A tyrosine in a helix of the Salmonella enterica phage tail protein marks the site studied here. Around it lie glycines, alanines and leucines, with charged residues nearby. The binder is a nanobody of 126 residues, numbered sequentially rather than by an antibody scheme. All structures here, and all verdicts on whether binding rises, falls or holds, are computed rather than measured.

Target sequence: MSSLKKALLSATPEAVPCHLLGIDAFIRRMSAMELIQYDEGISAAREKDDARATVMLSAGLILSAMVTDKGVPYAREDLPTEEEIAGKFDHGAIIDAVSKIQRCSYGTLEEAEKN

Starting nanobody: QVQLQESGGGLVQAGGSLRLSCAASGSTYSLYDMGWYRQAPGKEREFVAGIGIFLGGEYADSVKGRFTISRDNAKNTVYLQMNSLKPEDTAVYYCAVKPVSLSSSMRRASRSSLYWGQGTQVTVSS

Predicted structure:
Amino acid sequence: MSSLKKALLSATPEAVPCHLLGIDAFIRRMSAMELIQYDEGISAAREKDDARATVMLSAGLILSAMVTDKGVPYAREDLPTEEEIAGKFDHGAIIDAVSKIQRCSYGTLEEAEKN
Amino acid sequence: QVQLQESGGGLVQAGGSLRLSCAASGSTYSLYDMGWYRQAPGKEREFVAGIGIFLGGEYADSVKGRFTISRDNAKNTVYLQMNSLKPEDTAVYYCAVKPVSLSSSMRRASRSSLYWGQGTQVTVSS
């Protein structure tokens, strides 16, 4: 493997402090493909008027973004389910959390530094 | 309607490995959770592994550490890597999907709410 290829693909994602869903937590930046996959899923759900699918997709994105302060993802059994998130939190809280993850992932460093 | 096609089954010695594949067609892959169930003769179909669009794998206790589920959304395909196979793993393995709107995970979904493939035989000889 070339040294440039290795350097690019081995970079460790940074844990970003973020207040979401009523707690102080850490999130990771999502890859470009992860964000595209989310956007495509939301568009498909809206095309079918499937509001429940939009909530479940959003809960999944939020949970997948959460990491420890060292940037380590949580094991799935240590996370609540998407349905538990959707049942616990109102739509505004879920939208706010998604927005914070998107802004962090698109490189809004000012927002991440303030939080 | 979603259509599922499994492949990769076969006969293998105990301790060996197999990789199952399931290609989905006829629907957007962005709206489905995916997974695997299995059924041994005379037994009920049981959960093996499931994977969400964003969240990692969920596994039956009997296969944890030996099986790994993954998905390739570009190919609309889910995989099950099965290592350290035992004779007790002998079964027909079924690919399954469900809409993300129905329940939180493949493990917790009612089996009547899942869309099923036709199954692929896995036989582990001692």

All three binding loops of the nanobody meet the target. In CDR1, Leu31 rests on target Ala44 and Ala45. In CDR2, Phe54 lies against target Tyr38, Gly60 and Leu61, while Leu55 meets target Leu63, Ser64, Arg76 and Glu82. CDR3 reaches target Arg52, Ala53, Thr81 and Glu83. Every change below is made in the nanobody, and each variant is built on and compared with the best design so far.

## Variant 1

With proline in place of Gly57 and isoleucine in place of Leu102, does the nanobody retain, exceed or fall short of its starting binding? It is predicted to fall far short. Gly57 only grazes target Arg76, and Leu102 target Arg52, yet the variant has no reliable bound position. Proline may restrict the CDR2 backbone, though either change could be responsible.

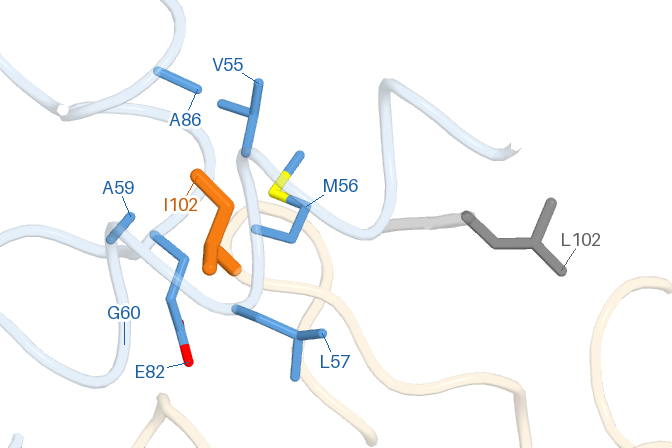
Isoleucine in place of Leu102, with the old side chain gray, the new one orange and target residues, including Met56 and Glu82, blue. Each close-up shows one of several predicted models, with close polar atoms joined by dashes; the discussion ignores those that don't recur across predictions.

## Variant 2

What verdict would you give tyrosine in place of Leu31, leucine in place of Phe54, valine in place of Leu55 and threonine in place of Gly56? Very unfavourable; predicted binding drops sharply. No convincing complex forms. Smaller side chains at 54 and 55 may cover the helices less well, and threonine may disturb the backbone hydrogen bond from Gly56 to target Arg76.

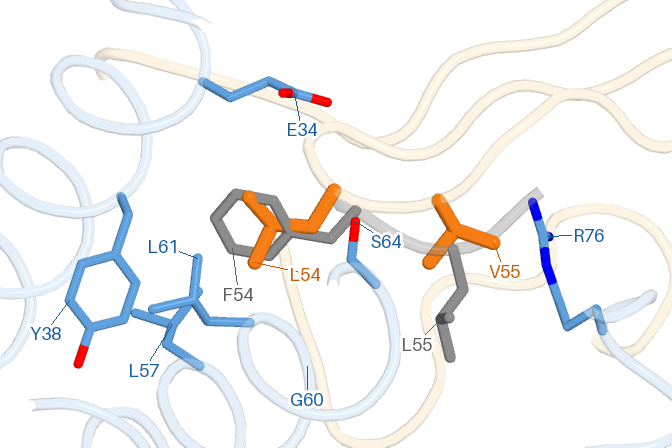
Leucine in place of Phe54 and valine in place of Leu55, with target Tyr38, Leu61, Ser64 and Arg76.

## Variant 3

Would histidine in place of Thr28 and asparagine in place of Ser105 hurt how the nanobody sticks? Yes, they are predicted to hurt badly. Thr28 in CDR1 just brushes target Ala44, as Ser105 in CDR3 does target Arg76. Such faint contacts do not explain why the variant's placement becomes uncertain.

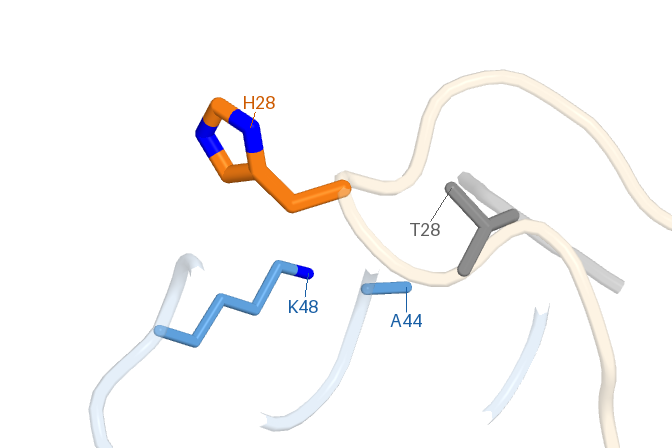
Histidine in place of Thr28, with target Ala44 and Lys48.

## Variant 4

Before you order glutamate in place of Val100 and tyrosine in place of Ser103, do you expect them to harm binding? Yes, modelled binding suffers greatly. Val100 sits against target Ala53, Ser103 skims target Glu83, and the variant finds no settled position. A carboxylate probably suits alanine's methyl group poorly, but the tyrosine may also contribute.

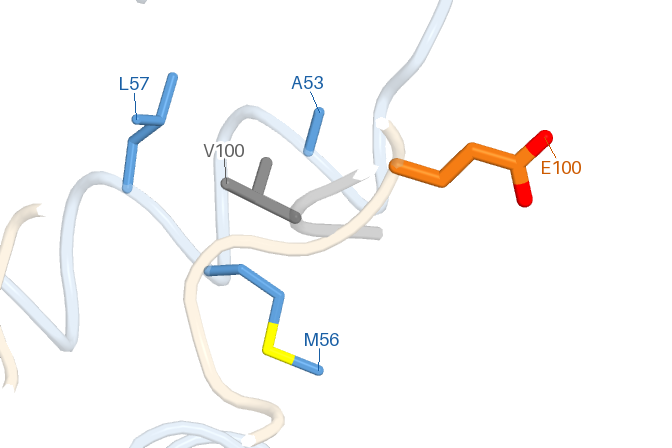
Glutamate in place of Val100, with target Ala53, Met56 and Leu57.

## Variant 5

Do aspartate in place of Ser30 and isoleucine in place of Leu31 make a better or a worse binder? A much worse one, by prediction. Ser30 lightly touches target Gly41 and Leu57, and Leu31 covers target Ala44 and Ala45. The variant cannot be placed reliably, perhaps because of the new charge near a leucine or isoleucine's different branching.

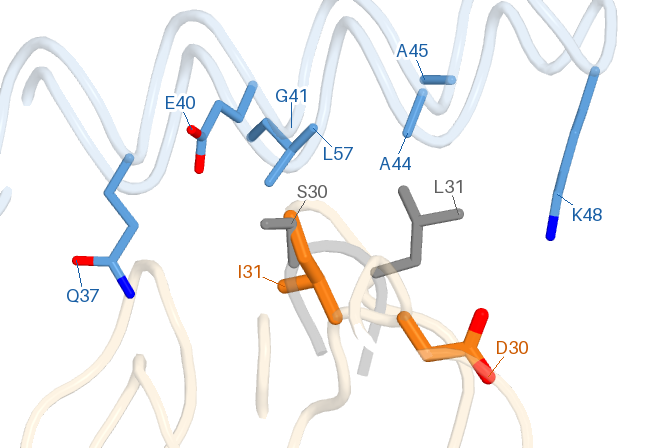
Isoleucine in place of Leu31 and aspartate in place of Ser30, with target Gly41, Ala44, Ala45 and Leu57.

## Variant 6

Is binding preserved, improved or reduced with aspartate in place of Ser30, proline in place of Gly57, histidine in place of Pro99 and alanine in place of Val100? Predicted binding is greatly reduced. No clear binding mode remains. Alanine may be too short to reach target Ala53, and Pro99, which lacks a steady contact, may help shape CDR3. The other two changes have appeared in losing variants already.

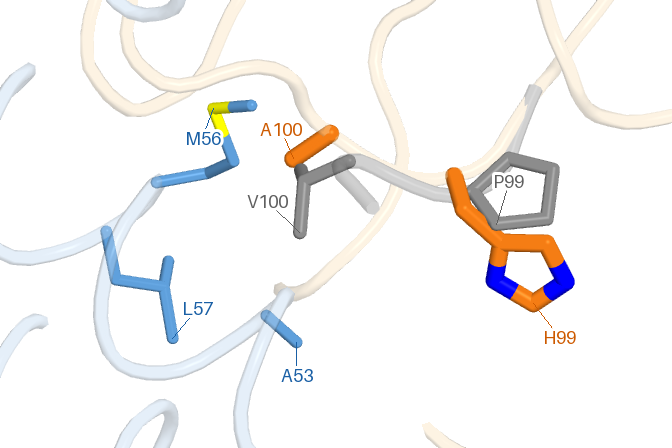
Alanine in place of Val100 and histidine in place of Pro99, with target Ala53, Met56 and Leu57.

## Variant 7

Does binding match, exceed or fall short of the start with threonine in place of Ile51, glutamate in place of Gly56, leucine in place of Gly57 and tyrosine in place of Ser105? It is computed to fall far short. All four original residues lie by target Arg76. Glutamate could in principle pair with that arginine, but no dependable complex emerges. CDR2 may need the backbone freedom of its glycines.

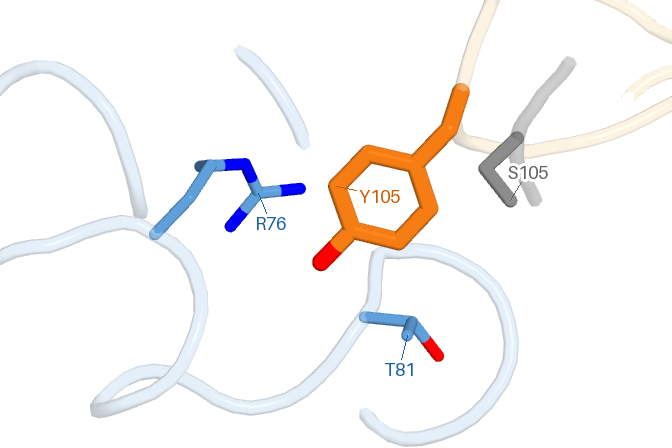
Tyrosine in place of Ser105, with target Arg76 and Thr81.

## Variant 8

How would you judge alanine in place of Leu102? Favourably; predicted binding goes up. This CDR3 position only grazes target Arg52 with either side chain, so the contacts do not explain the gain. Ala102 is carried forward in the new best design so far.

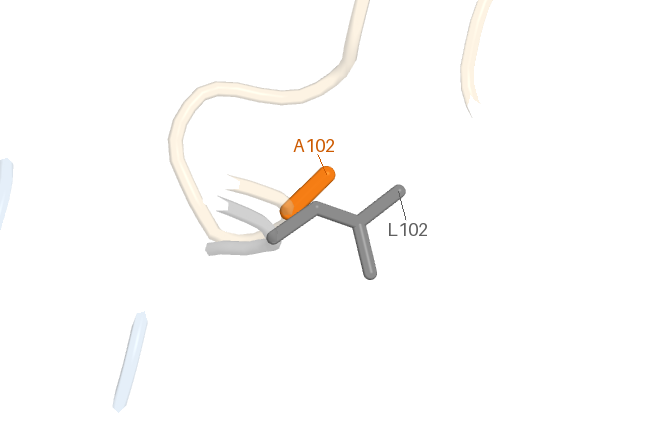
Alanine in place of Leu102, with no target residue close enough to be drawn.

## Variant 9

Would leucine in place of Phe54, proline in place of Ser101, lysine in place of Ser103 and lysine in place of Arg108 weaken the nanobody's hold? Yes, the predicted loss is large. The variant has no trustworthy placement. Leucine may not replace the broad ring lying against target Tyr38, Leu57, Gly60 and Leu61, while proline could upset the backbone hydrogen bond from Ser101 to target Arg52.

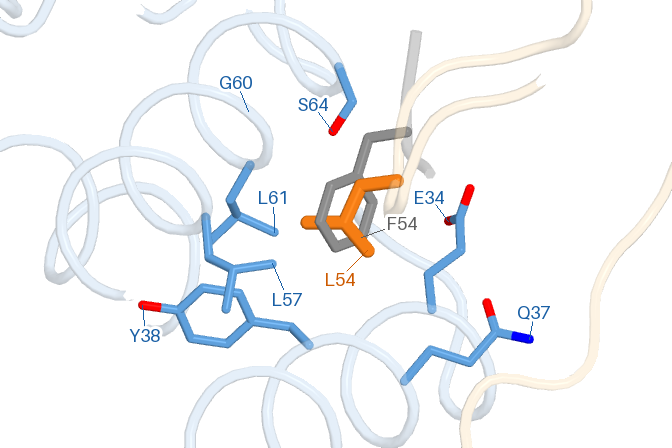
Leucine in place of Phe54, with target Tyr38, Leu57, Gly60 and Leu61.

## Variant 10

Before histidine in place of Leu31 goes on the order sheet, does it hurt binding? Yes, computed binding suffers badly. Leucine lies across target Ala44, Ala45 and Lys48, whereas histidine rests only against target Gly41. The ring seems to give up nonpolar packing without gaining a hydrogen bond in return.

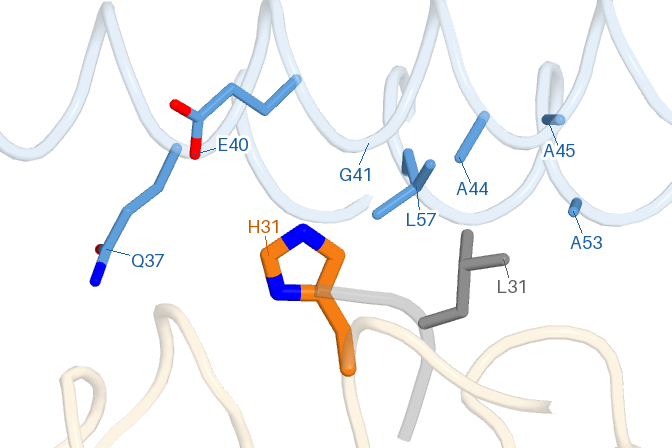
Histidine in place of Leu31, with target Gly41, Ala44 and Ala45.

## Variant 11

Is the nanobody a better or a worse binder with glycine in place of both Ser104 and Ser105? A better one, the prediction says. Position 104 loses its contact with target Thr81 but keeps its backbone hydrogen bond to target Glu83. Position 105 has no steady contact before or after. Added flexibility may let CDR3 make that bond with less strain. Both glycines are kept.

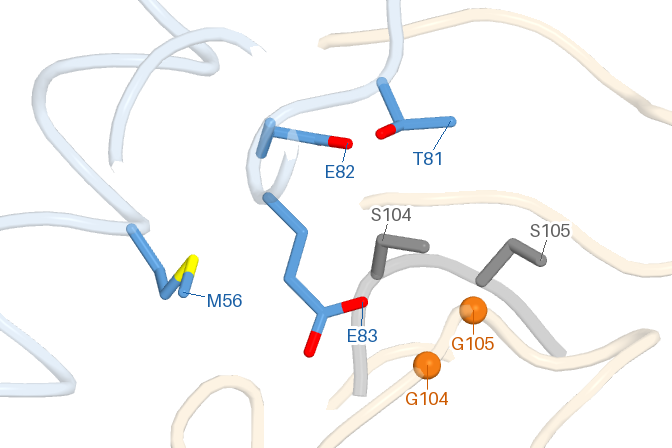
Glycine in place of Ser104 and Ser105, with target Thr81, Glu82 and Glu83.

## Variant 12

Following alanine in place of both Phe54 and Gly104, is binding preserved, improved or reduced? Modelled binding is sharply reduced. The complex is no longer well defined. The ring that meets target Gln37, Tyr38, Gly60 and Leu61 is gone, a plausible cause, although alanine at 104 might also strain the backbone bond to target Glu83.

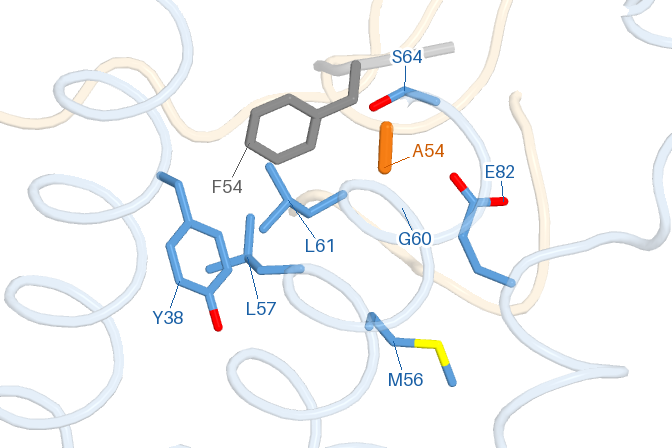
Alanine in place of Phe54, with target Tyr38, Gly60 and Leu61.

## Variant 13

With glycine in place of Tyr29, asparagine in place of Leu31, leucine in place of Val100 and glycine in place of Arg108, does binding match, exceed or fall short of the best design so far? It is predicted to exceed it.

Asn31 gives up leucine's contacts with target Ala44, Ala45 and Lys48, but hydrogen bonds to the backbone of target Gly41 and touches target Leu57. Glycine leaves its backbone accessible, which suits a small amide partner. The longer Leu100 reaches beyond target Ala53 to the nonpolar Met56 and Leu57. Nanobody positions 29 and 108 make no steady contact either way, and Ser101 stops resting on target Arg52 and Ala53. No single change can claim the gain, and all four are carried forward.

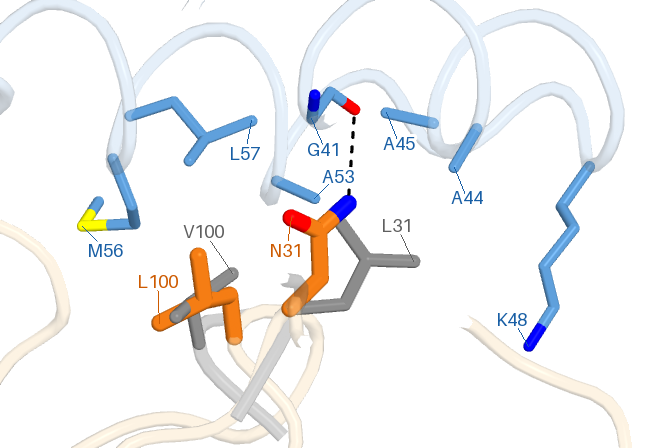
Asparagine in place of Leu31 and leucine in place of Val100, with target Gly41, Ala53, Met56 and Leu57.

## Variant 14

What is your verdict on glutamate in place of Leu100? Strongly unfavourable; expected binding goes down. Leucine covers target Ala53, Met56 and Leu57, and with glutamate the nanobody finds no definite position. The likely reason is that a carboxylate must shed water to sit on this patch and finds no polar partner there.

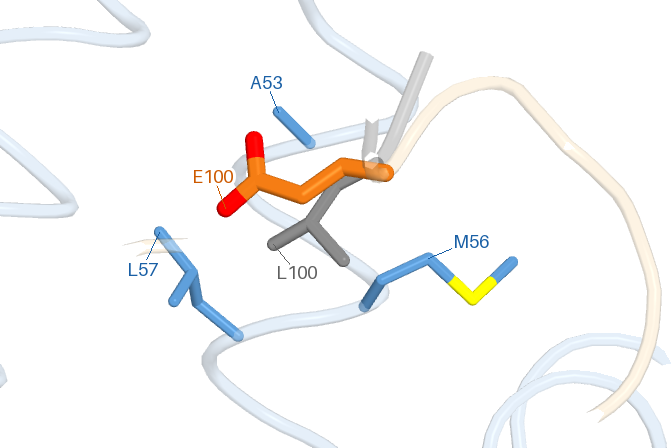
Glutamate in place of Leu100, with target Ala53, Met56 and Leu57.

## Variant 15

Would phenylalanine in place of Asn31, serine in place of both Phe54 and Gly57, and glutamate in place of Ser103 hurt binding? Yes, they are predicted to hurt severely. The variant lacks both the amide that bonds to target Gly41 and the ring beside target Tyr38, and it yields no credible complex. The share of each change is unknown.

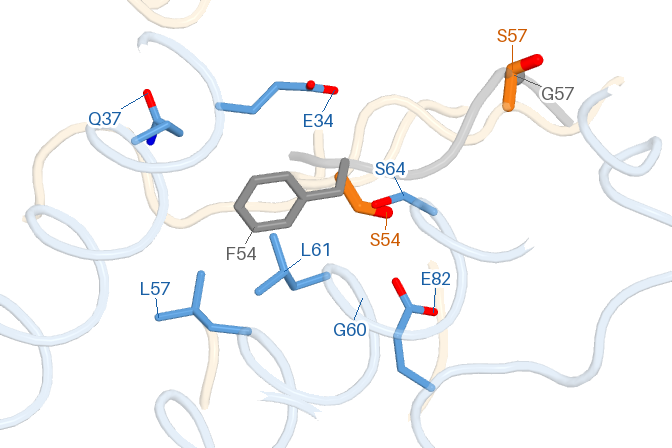
Serine in place of Phe54 and Gly57, with target Gln37, Gly60 and Leu61.

## Variant 16

If you were ordering valine in place of Leu100, should you expect it to cost binding? Yes, predicted binding suffers heavily. The nanobody can no longer be placed with certainty, probably because valine is too short to span target Ala53, Met56 and Leu57. Earlier designs manage with valine, so the changes at 29, 31 and 108 appear to have made this one depend on leucine's reach.

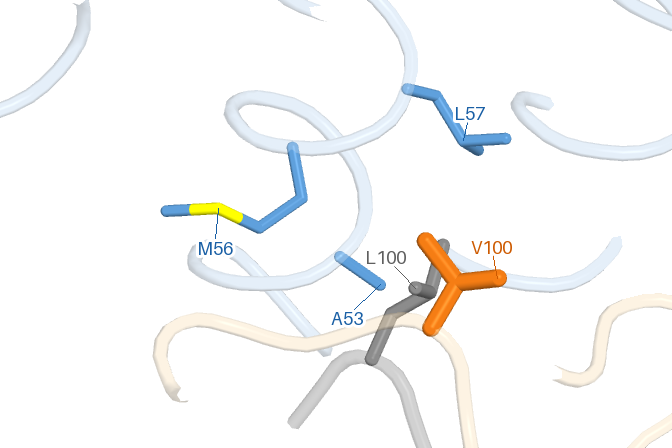
Valine in place of Leu100, with target Ala53, Met56 and Leu57.

## Variant 17

Do glutamate in place of both Thr28 and Leu100, serine in place of Asn31 and arginine in place of Gly104 give a better or a worse binder? A far worse one, as computed. No reliable bound arrangement appears. Glutamate at 100 is damaging enough alone, so little can be learned about the rest, although the hydrogen bonds to target Gly41 and Glu83 may also be at risk.

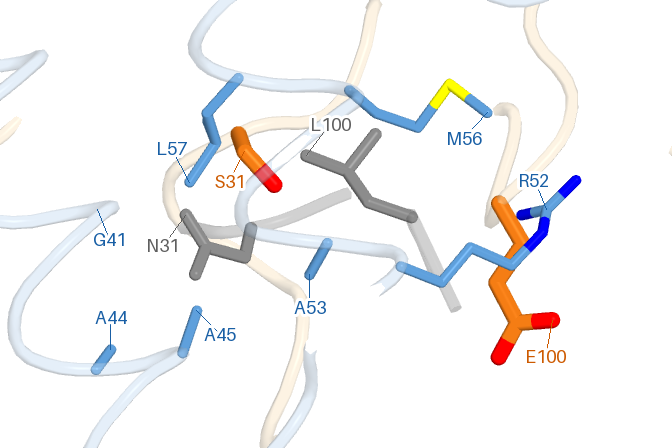
Glutamate in place of Leu100 and serine in place of Asn31, with target Gly41, Ala53, Met56 and Leu57.

## Variant 18

Is binding preserved, improved or reduced by tyrosine in place of Asn31 and glutamine in place of Ile53? It is greatly reduced in the prediction. Asn31 bonds to target Gly41 and Ile53 leans on target Gln37, whereas the variant's position is unresolved. Tyrosine may be too bulky so close to the helix, and flexible, polar glutamine may pack less well than isoleucine.

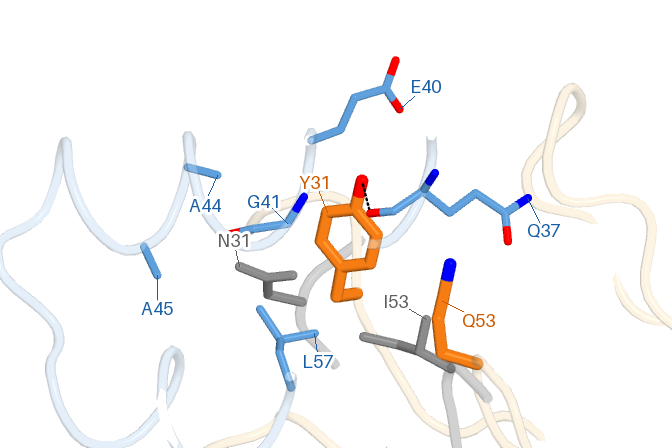
Tyrosine in place of Asn31 and glutamine in place of Ile53, with target Gln37, Gly41 and Leu57.

## What this target wants

The best design overall is variant 13, which has a confidently modelled interface and is predicted to bind far better than the start. It carries the new residues Gly29, Asn31, Leu100, Ala102, Gly104, Gly105 and Gly108.

Its sequence: QVQLQESGGGLVQAGGSLRLSCAASGSTGSNYDMGWYRQAPGKEREFVAGIGIFLGGEYADSVKGRFTISRDNAKNTVYLQMNSLKPEDTAVYYCAVKPLSASGGMRGASRSSLYWGQGTQVTVSS

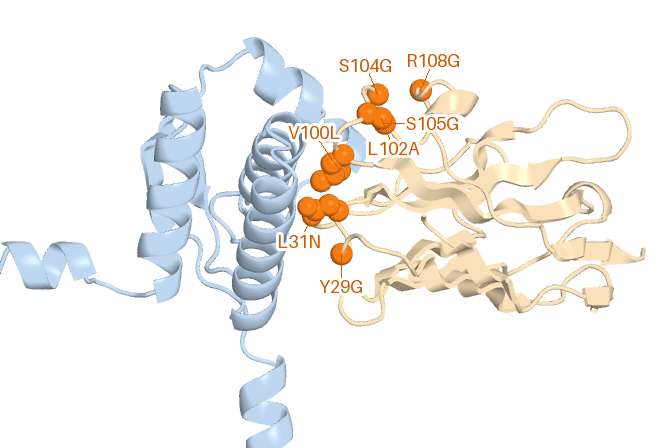
The whole final complex, with the target pale blue, the nanobody pale orange and the side chains that differ from the start as orange spheres.

The predictions favor hydrophobic side chains laid across the target's helices. In CDR2, these are Ile53 on target Gln37, the aromatic Phe54 on target Gln37, Tyr38, Gly60 and Leu61, and Leu55 on target Leu63, Ser64, Arg76 and Glu82. Every variant that alters them loses, though none alters just one position. The firmest evidence is for position 100, which in this design needs a nonpolar side chain with leucine's reach over target Ala53, Met56 and Leu57.

Around that core, the predictions favor small residues and hydrogen bonds: Ser30 to target Gln37, Asn31 to the backbone of target Gly41, and the backbone of Gly104 to target Glu83. Framework Asn73 also rests on target Gln37. In CDR3, alanine at 102 and the glycine pair at 104 and 105 do better than the larger originals.

The predictions argue against a negative charge or a shorter side chain at 100, and against histidine at 31. Less directly, because other changes come with them, they also discourage other rings at 31, a smaller residue at 54 and replacing the CDR2 glycines at 56 and 57.